Mutating a minibinder against an AMOP domain-containing protein

The starting design was a 79-residue, three-helix minibinder that lay against its target, an AMOP domain-containing protein, mainly through its second helix.

Target sequence: MRKDTDSCERWMSCKSEFLKKYMHKVINDLPSCPCSYPTEVAYSTADIFDRIKRKDFRWKDASGPKEKLEIYKPTARYCIRSMLSLESTTLAAQHCCYGDNMQLITRGKGAGTPNLISTEFSAELHYKVDILPWIICKGDWSRYNEARPPNNGQKCTESPSDEDYIKQFQEAREY

Starting binder: SSEEEFEEILENLVEFFLKQLLEILEEVPKNLSDGEISKLIRNLFKRMADAMQIVFFFFDFDFFDDDDDFFDFFFDFDQ

Folding the sequences together gives this model.
């Protein structure tokens, strides 16, 4: 009867009480994105103090060709992921993306979004949990970002501008 | 196959758990109290329980079987 029900809507509206509680844990566990791309990650990992969580988090680059940023996070030039530690309370990773000017993209199609499953734990489970919903939603970043809000806990300058963001949002709605 | 993917994910989960447990028991600085070590171990078990629930939830949801072609295309695991 309704085999043509929107698979994106079905996936995004999943109402598992476990997943709701897990997302809450993820938001509480993860660091805020640095406002500028930490260039040290281009060569190694970077240890960055998070003033909100009041502890250090280690970050690694997530900009390589396997990330497929031109498809997954168009407009992003660089991305980073937070790394798991013994103090982590989830398997999640914060994901932050940056434009050509090395400033955090806080919204829109290029903004990083939290990964519920770190690639350090399992690339395959990360794909099923974090990437597949994006693919099922045909890259509709606006619906995806509602379920996985980009982080701007450090209150970085909004990017892109209001004008460019409105254009991105209109393009997402038209398609 | 979905059973092979499930088994590989479970194996990685067990390996991750054992590595973290060994790190707590052998490499965490000995200046931590018994209570602090106990918290790390309990936290590890909670994370592993959450991982198991996530694995079973998504395995039952049929996503593993429907996306093999997309998985290979997107991640390029056969490089």
């Amino acid at each position: 009867m309704r085999k043509d029900t929107d698979s994106c809507e079905r996936w995004m509206s999943c109402k598992s009480e476990f997943l709701k509680k897990y997302m809450h844990k993820v938001i509480n566990d993860l660091p805020s994105c640095p406002c500028s791309y930490p260039t040290e990650v281009a060569y190694s990992t970077a240890d960055i103090f998070d003033r909100i969580k009041r502890k250090d988090f280690r970050w690694k680059d997530a900009s390589g060709p396997k990330e497929k940023l031109e498809i997954y996070k168009p407009t992003a030039r660089y991305c980073i992921r937070s790394m798991l530690s013994l103090e982590s309370t989830t398997l999640a990773a914060q994901h932050c993306c940056y434009g050509d000017n090395m400033q955090l993209i806080t919204r829109g199609k290029g903004a990083g979004t939290p990964n519920l499953i770190s690639t350090e734990f399992s690339a395959e489970l990360h794909y099923k949990v974090d990437i597949l919903p994006w693919i099922i939603c045909k890259g509709d970043w606006s619906r995806y970002n509602e379920a996985r809000p980009p982080n701007n806990g450090q209150k970085c300058t909004e990017s892109p501008s209001d004008e460019d963001y409105i254009k991105q949002f209109q393009e997402a709605r038209e398609y | 196959s979905s059973e092979e993917e499930f088994e590989e994910i479970l194996e990685n989960l067990v390996e991750f758990f054992l590595k973290q447990l060994l790190e707590i028991l052998e490499e965490v600085p000995k200046n931590l109290s018994d209570g602090e070590i106990s918290k790390l171990i309990r936290n590890l078990f909670k994370r592993m329980a959450d991982a198991m629930q996530i694995v079973f939830f998504f395995f039952d949801f049929d996503f593993f079987d429907d996306d093999d072609d997309f998985f290979d295309f997107f991640f390029d695991f056969d490089q």

Binder helix 2 ran from the target's loop at Leu86 to Thr90, across Phe18, Tyr22, Phe121 and Leu125, to Trp11. Helix 1 lay against target Leu86, Phe121 and Lys128, while helix 3 reached Tyr127 and Ile135. All structures and binding changes here were computed, not measured. Each variant was made from the best design so far, which I call the template.

The first mutation, Phe64→Gly, removed a helix 2 ring that rested on target Lys128. The variant showed essentially unchanged predicted binding and was not kept. Glycine made no steady contact, and the binder shifted, losing its packing on target Ile135 and Ile136 while its Arg47 gained a hydrogen bond to the target's Ser85 backbone.

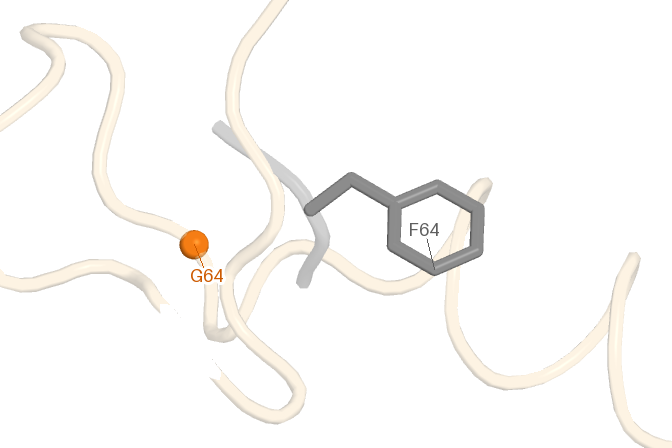
Phe64→Gly is shown with the old binder laid onto the new pose, the old side chain gray, the new one orange, and no target residue (blue in other close-ups) near enough to appear. The close-ups each come from a single predicted structure, whose polar contacts are dashed; the text goes by what most predictions agree on, which may be fewer bonds.

Phe70→Met changed a helix 3 residue that lay on target Ile135. With it in place, modelled binding was about the same, so the template stood. Methionine touched the same isoleucine, suggesting that this contact did not need a ring.

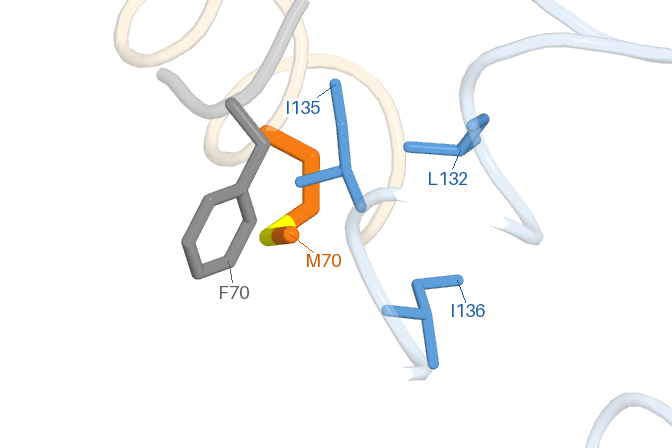
Phe70→Met is shown with target Leu132, Ile135 and Ile136.

Asn43→Gly removed a helix 2 amide that hydrogen-bonded to the backbone of target Leu86 and Ser88 and touched Thr89. With glycine present, the binder's hold was predicted to loosen. The variant could not be placed on the target with confidence, perhaps because those bonds had helped to position it.

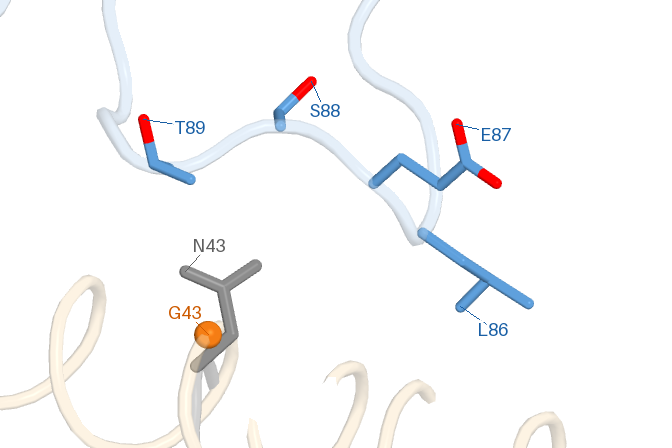
Asn43→Gly is shown with target Leu86, Glu87, Ser88 and Thr89.

Asn43→Tyr replaced the same loop-binding amide with a large aromatic group. As modelled, it appeared to impair binding, and the placement was again uncertain. Since both a smaller and a larger residue lost ground, the loop probably suited asparagine's reach and its ability to both donate and accept hydrogen bonds.

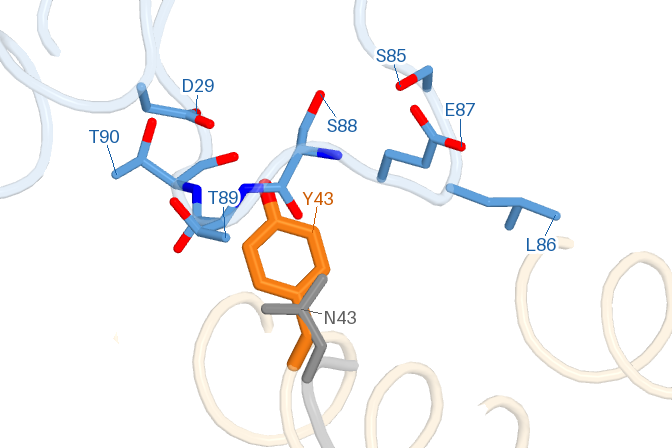
Asn43→Tyr is laid onto the earlier pose, beside target Asp29 and Ser85 through Thr90.

Gln53→Glu put a charge on a helix 2 residue that leaned on target Phe18. The variant showed similar predicted binding and was set aside. Glutamate, almost identical in shape, kept that contact.

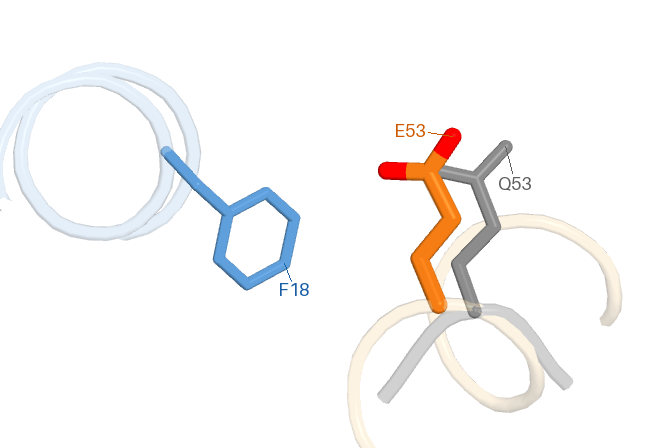
Gln53→Glu is shown with target Phe18.

Asn12→Glu altered a helix 1 residue that grazed target Phe121. With it in place, predicted binding was stronger, and this variant became the template. Glu12 packed against target Ser122 and hydrogen-bonded to it and to the Ala123 backbone. A target helix begins there, and its exposed NH groups would be natural partners for a carboxylate, which may explain the gain. The pose also shifted, and binder Phe63, Phe64 and Phe70 each gave up some packing.

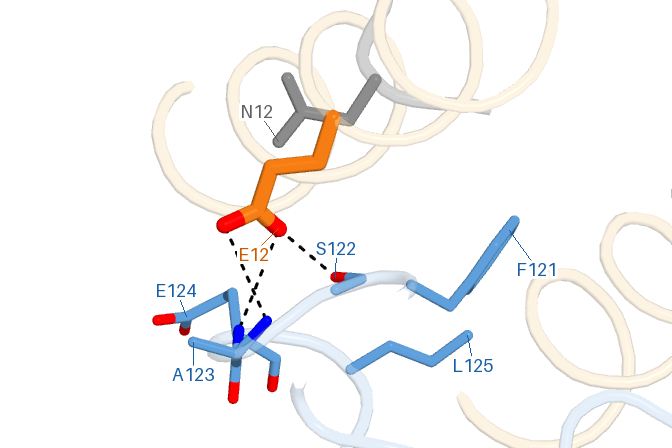
Asn12→Glu is shown with target Phe121 through Leu125.

Arg47→Ile replaced a helix 2 side chain that lay along target Ser88 to Leu91 and hydrogen-bonded to the Ser88 backbone. The binder's hold was predicted to loosen, so arginine stayed. Isoleucine still touched Thr89 to Leu91 but could not supply that bond, the pose moved, and binder Asn43 lost its bond to target Leu86. Packing alone seemed insufficient on this loop.

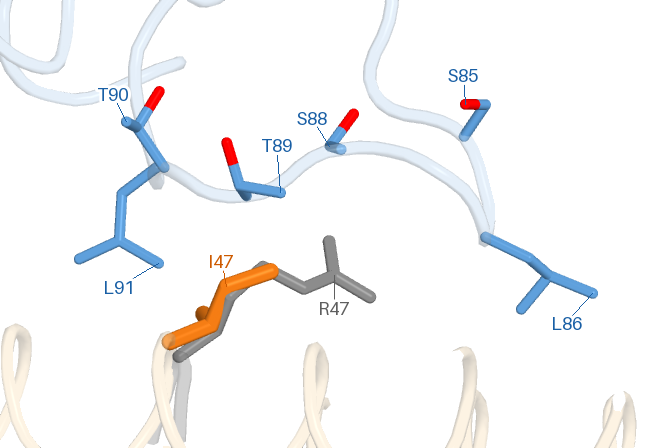
Arg47→Ile is shown with target Ser85, Leu86 and Ser88 through Leu91.

Asp66→Gly changed a binder loop residue that brushed target Arg10. In the model it appeared to impair binding, and it was dropped. Glycine had no lasting contact, but so faint an original interaction hardly explains the loss.

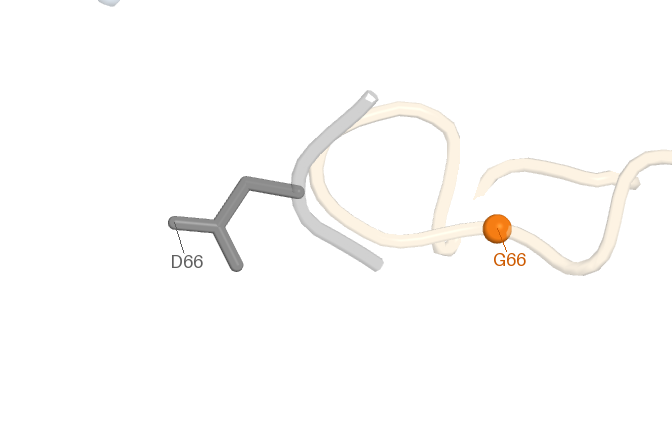
Asp66→Gly is shown with the old binder laid onto the new pose and no target residue in range.

Leu13→Met swapped a helix 1 side chain resting on target Phe121. The variant showed better predicted binding and became the template. Methionine had the same partner, so the contacts do not explain the gain, though its flexible, unbranched chain may have fitted the ring more closely.

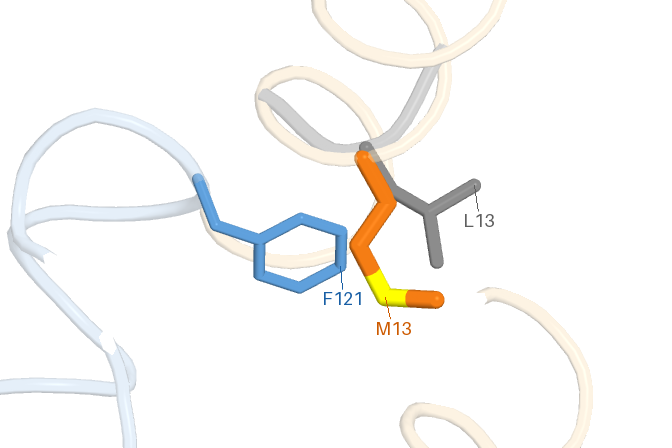
Leu13→Met is shown with target Phe121.

Ile9→Leu moved the branch point of a helix 1 residue that sat against target Glu124 and Leu125. With leucine in place, computed binding was weaker than for the template, which stayed. Leucine reached only Leu125, and binder Glu12 lost the backbone hydrogen bond it had by then formed with target Glu124. Isoleucine's shape may have helped seat that glutamate.

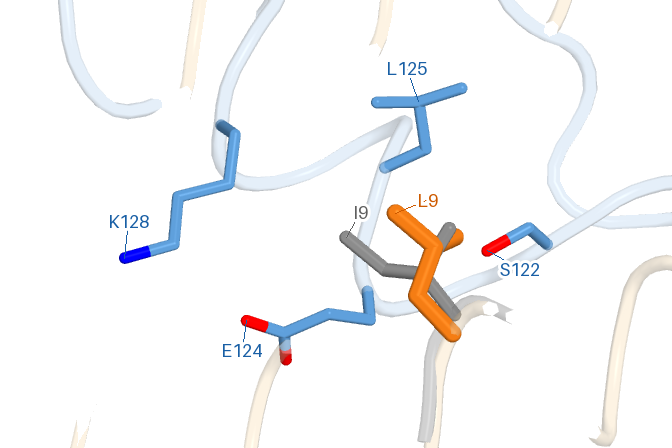
Ile9→Leu is shown with target Ser122, Glu124, Leu125 and Lys128.

Asp66→Gly came up again on the Met13 template, where the aspartate had no regular target partner. This time the binder's grip was predicted to hold, and the template was unchanged. Glycine again made no steady contact, so its earlier cost may have depended on the background.

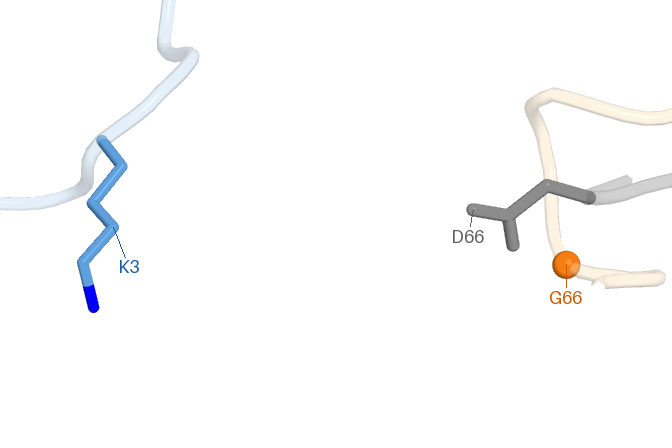
Asp66→Gly is shown with target Lys3.

Phe58→Val shrank a helix 2 residue that lay against target Trp11 and Val129. As modelled, it appeared to enhance binding, and it was carried forward. Valine touched target Lys128 instead, and binder Asp50 regained packing on target Phe18. The smaller side chain may have let helix 2 settle better along its length.

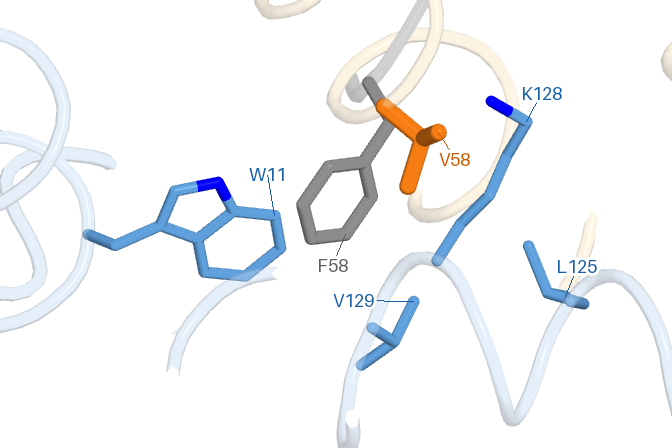
Phe58→Val is shown with target Trp11, Leu125, Lys128 and Val129.

Gln20→Glu added a charge where helix 1 met target Leu86. The variant showed unchanged predicted binding and was not kept. Glutamate still touched the leucine, suggesting that shape mattered more than charge there.

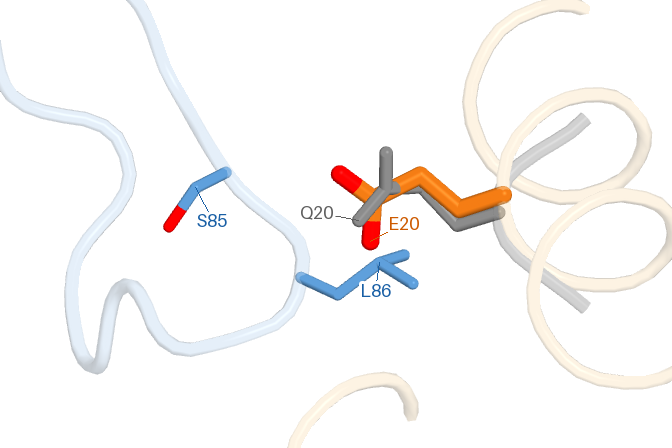
Gln20→Glu is shown with target Ser85 and Leu86.

Lys39→Arg changed a helix 2 residue with no consistent target contact. With it in place, modelled binding matched the template's, so lysine stayed. Arginine formed a salt bridge with target Glu87, which perhaps added little because water competes well for charges at an interface's edge.

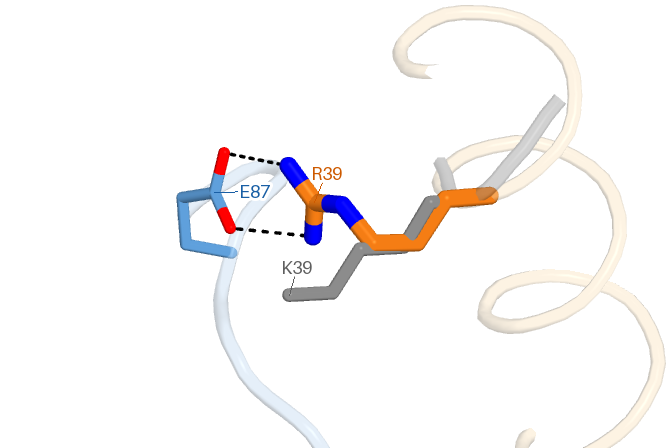
Lys39→Arg is shown with target Glu87.

Glu12→Ile replaced the carboxylate bonded to target Ser122 and the Glu124 backbone. With isoleucine present, the hold was predicted to loosen, and glutamate was retained. Isoleucine only skimmed target Phe121 and Ser122, while binder Glu5, Ile9 and Asn43 also lost contacts. Glutamate had outperformed both asparagine and isoleucine, consistent with a need for a long hydrogen-bond acceptor here.

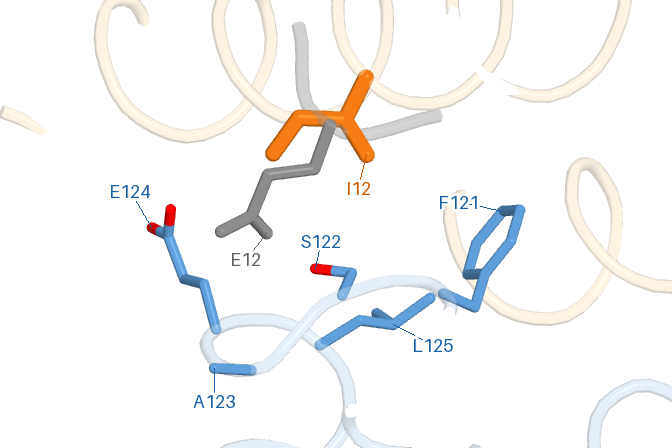
Glu12→Ile is shown with target Phe121 through Leu125.

Phe61→Val shrank a helix 2 residue resting on target Trp11. In the model it appeared to leave binding unaffected, and it was not adopted. Valine found no steady partner, so the ring's contact was apparently dispensable.

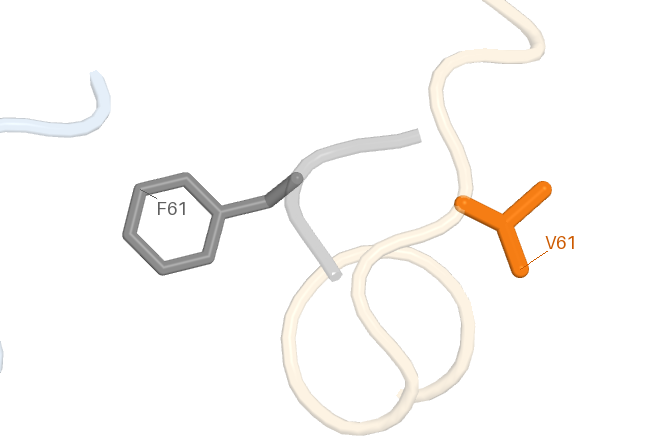
Phe61→Val is shown with the old binder laid onto the new pose and no target residue in range.

Asp65→Glu lengthened a helix 2 residue that lightly touched target Arg10. The variant showed much the same predicted binding, and the template stood. Glutamate made no lasting contact, as would fit a peripheral position.

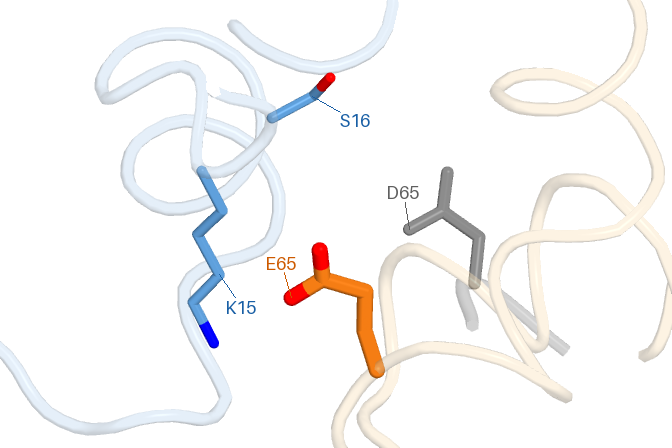
Asp65→Glu is shown with target Lys15 and Ser16.

The best design overall was Asn12→Glu/Leu13→Met/Phe58→Val. It was predicted to bind far better than the start, with a confidently modelled interface formed by helices 1 and 2.

Final binder: SSEEEFEEILEEMVEFFLKQLLEILEEVPKNLSDGEISKLIRNLFKRMADAMQIVFFVFDFDFFDDDDDFFDFFFDFDQ

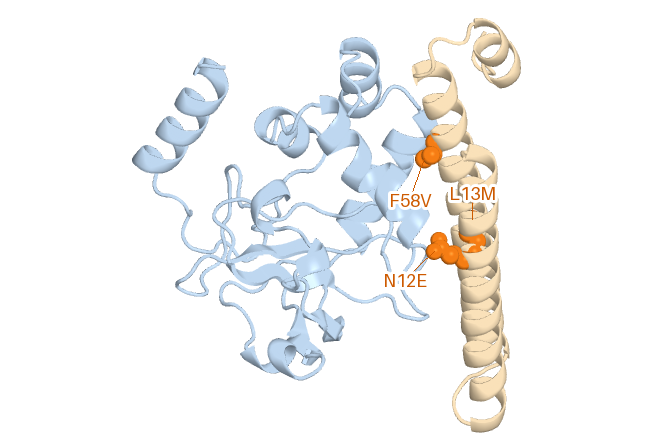
The final complex is shown with the target pale blue, the binder pale orange, and binder Glu12, Met13 and Val58 as orange spheres.

The predictions favored a hydrophobic core held between two polar anchors. At one, binder Glu12 hydrogen-bonded to the start of the target helix after Ser122, with binder Ile9 alongside. At the other, binder Asn43 and Arg47 bonded to the target's loop backbone at Leu86 and Ser88. Between them, methionine was preferred to leucine at binder position 13, against target Phe121, while binder Phe16 and Ile54, never varied, supplied broad hydrophobic packing. Valine was preferred to phenylalanine at position 58. The things to avoid were removing the hydrogen-bonding groups at positions 12, 43 and 47 and putting leucine at position 9. Added negative charge at 20 or 53, or a salt bridge from 39, brought no predicted benefit.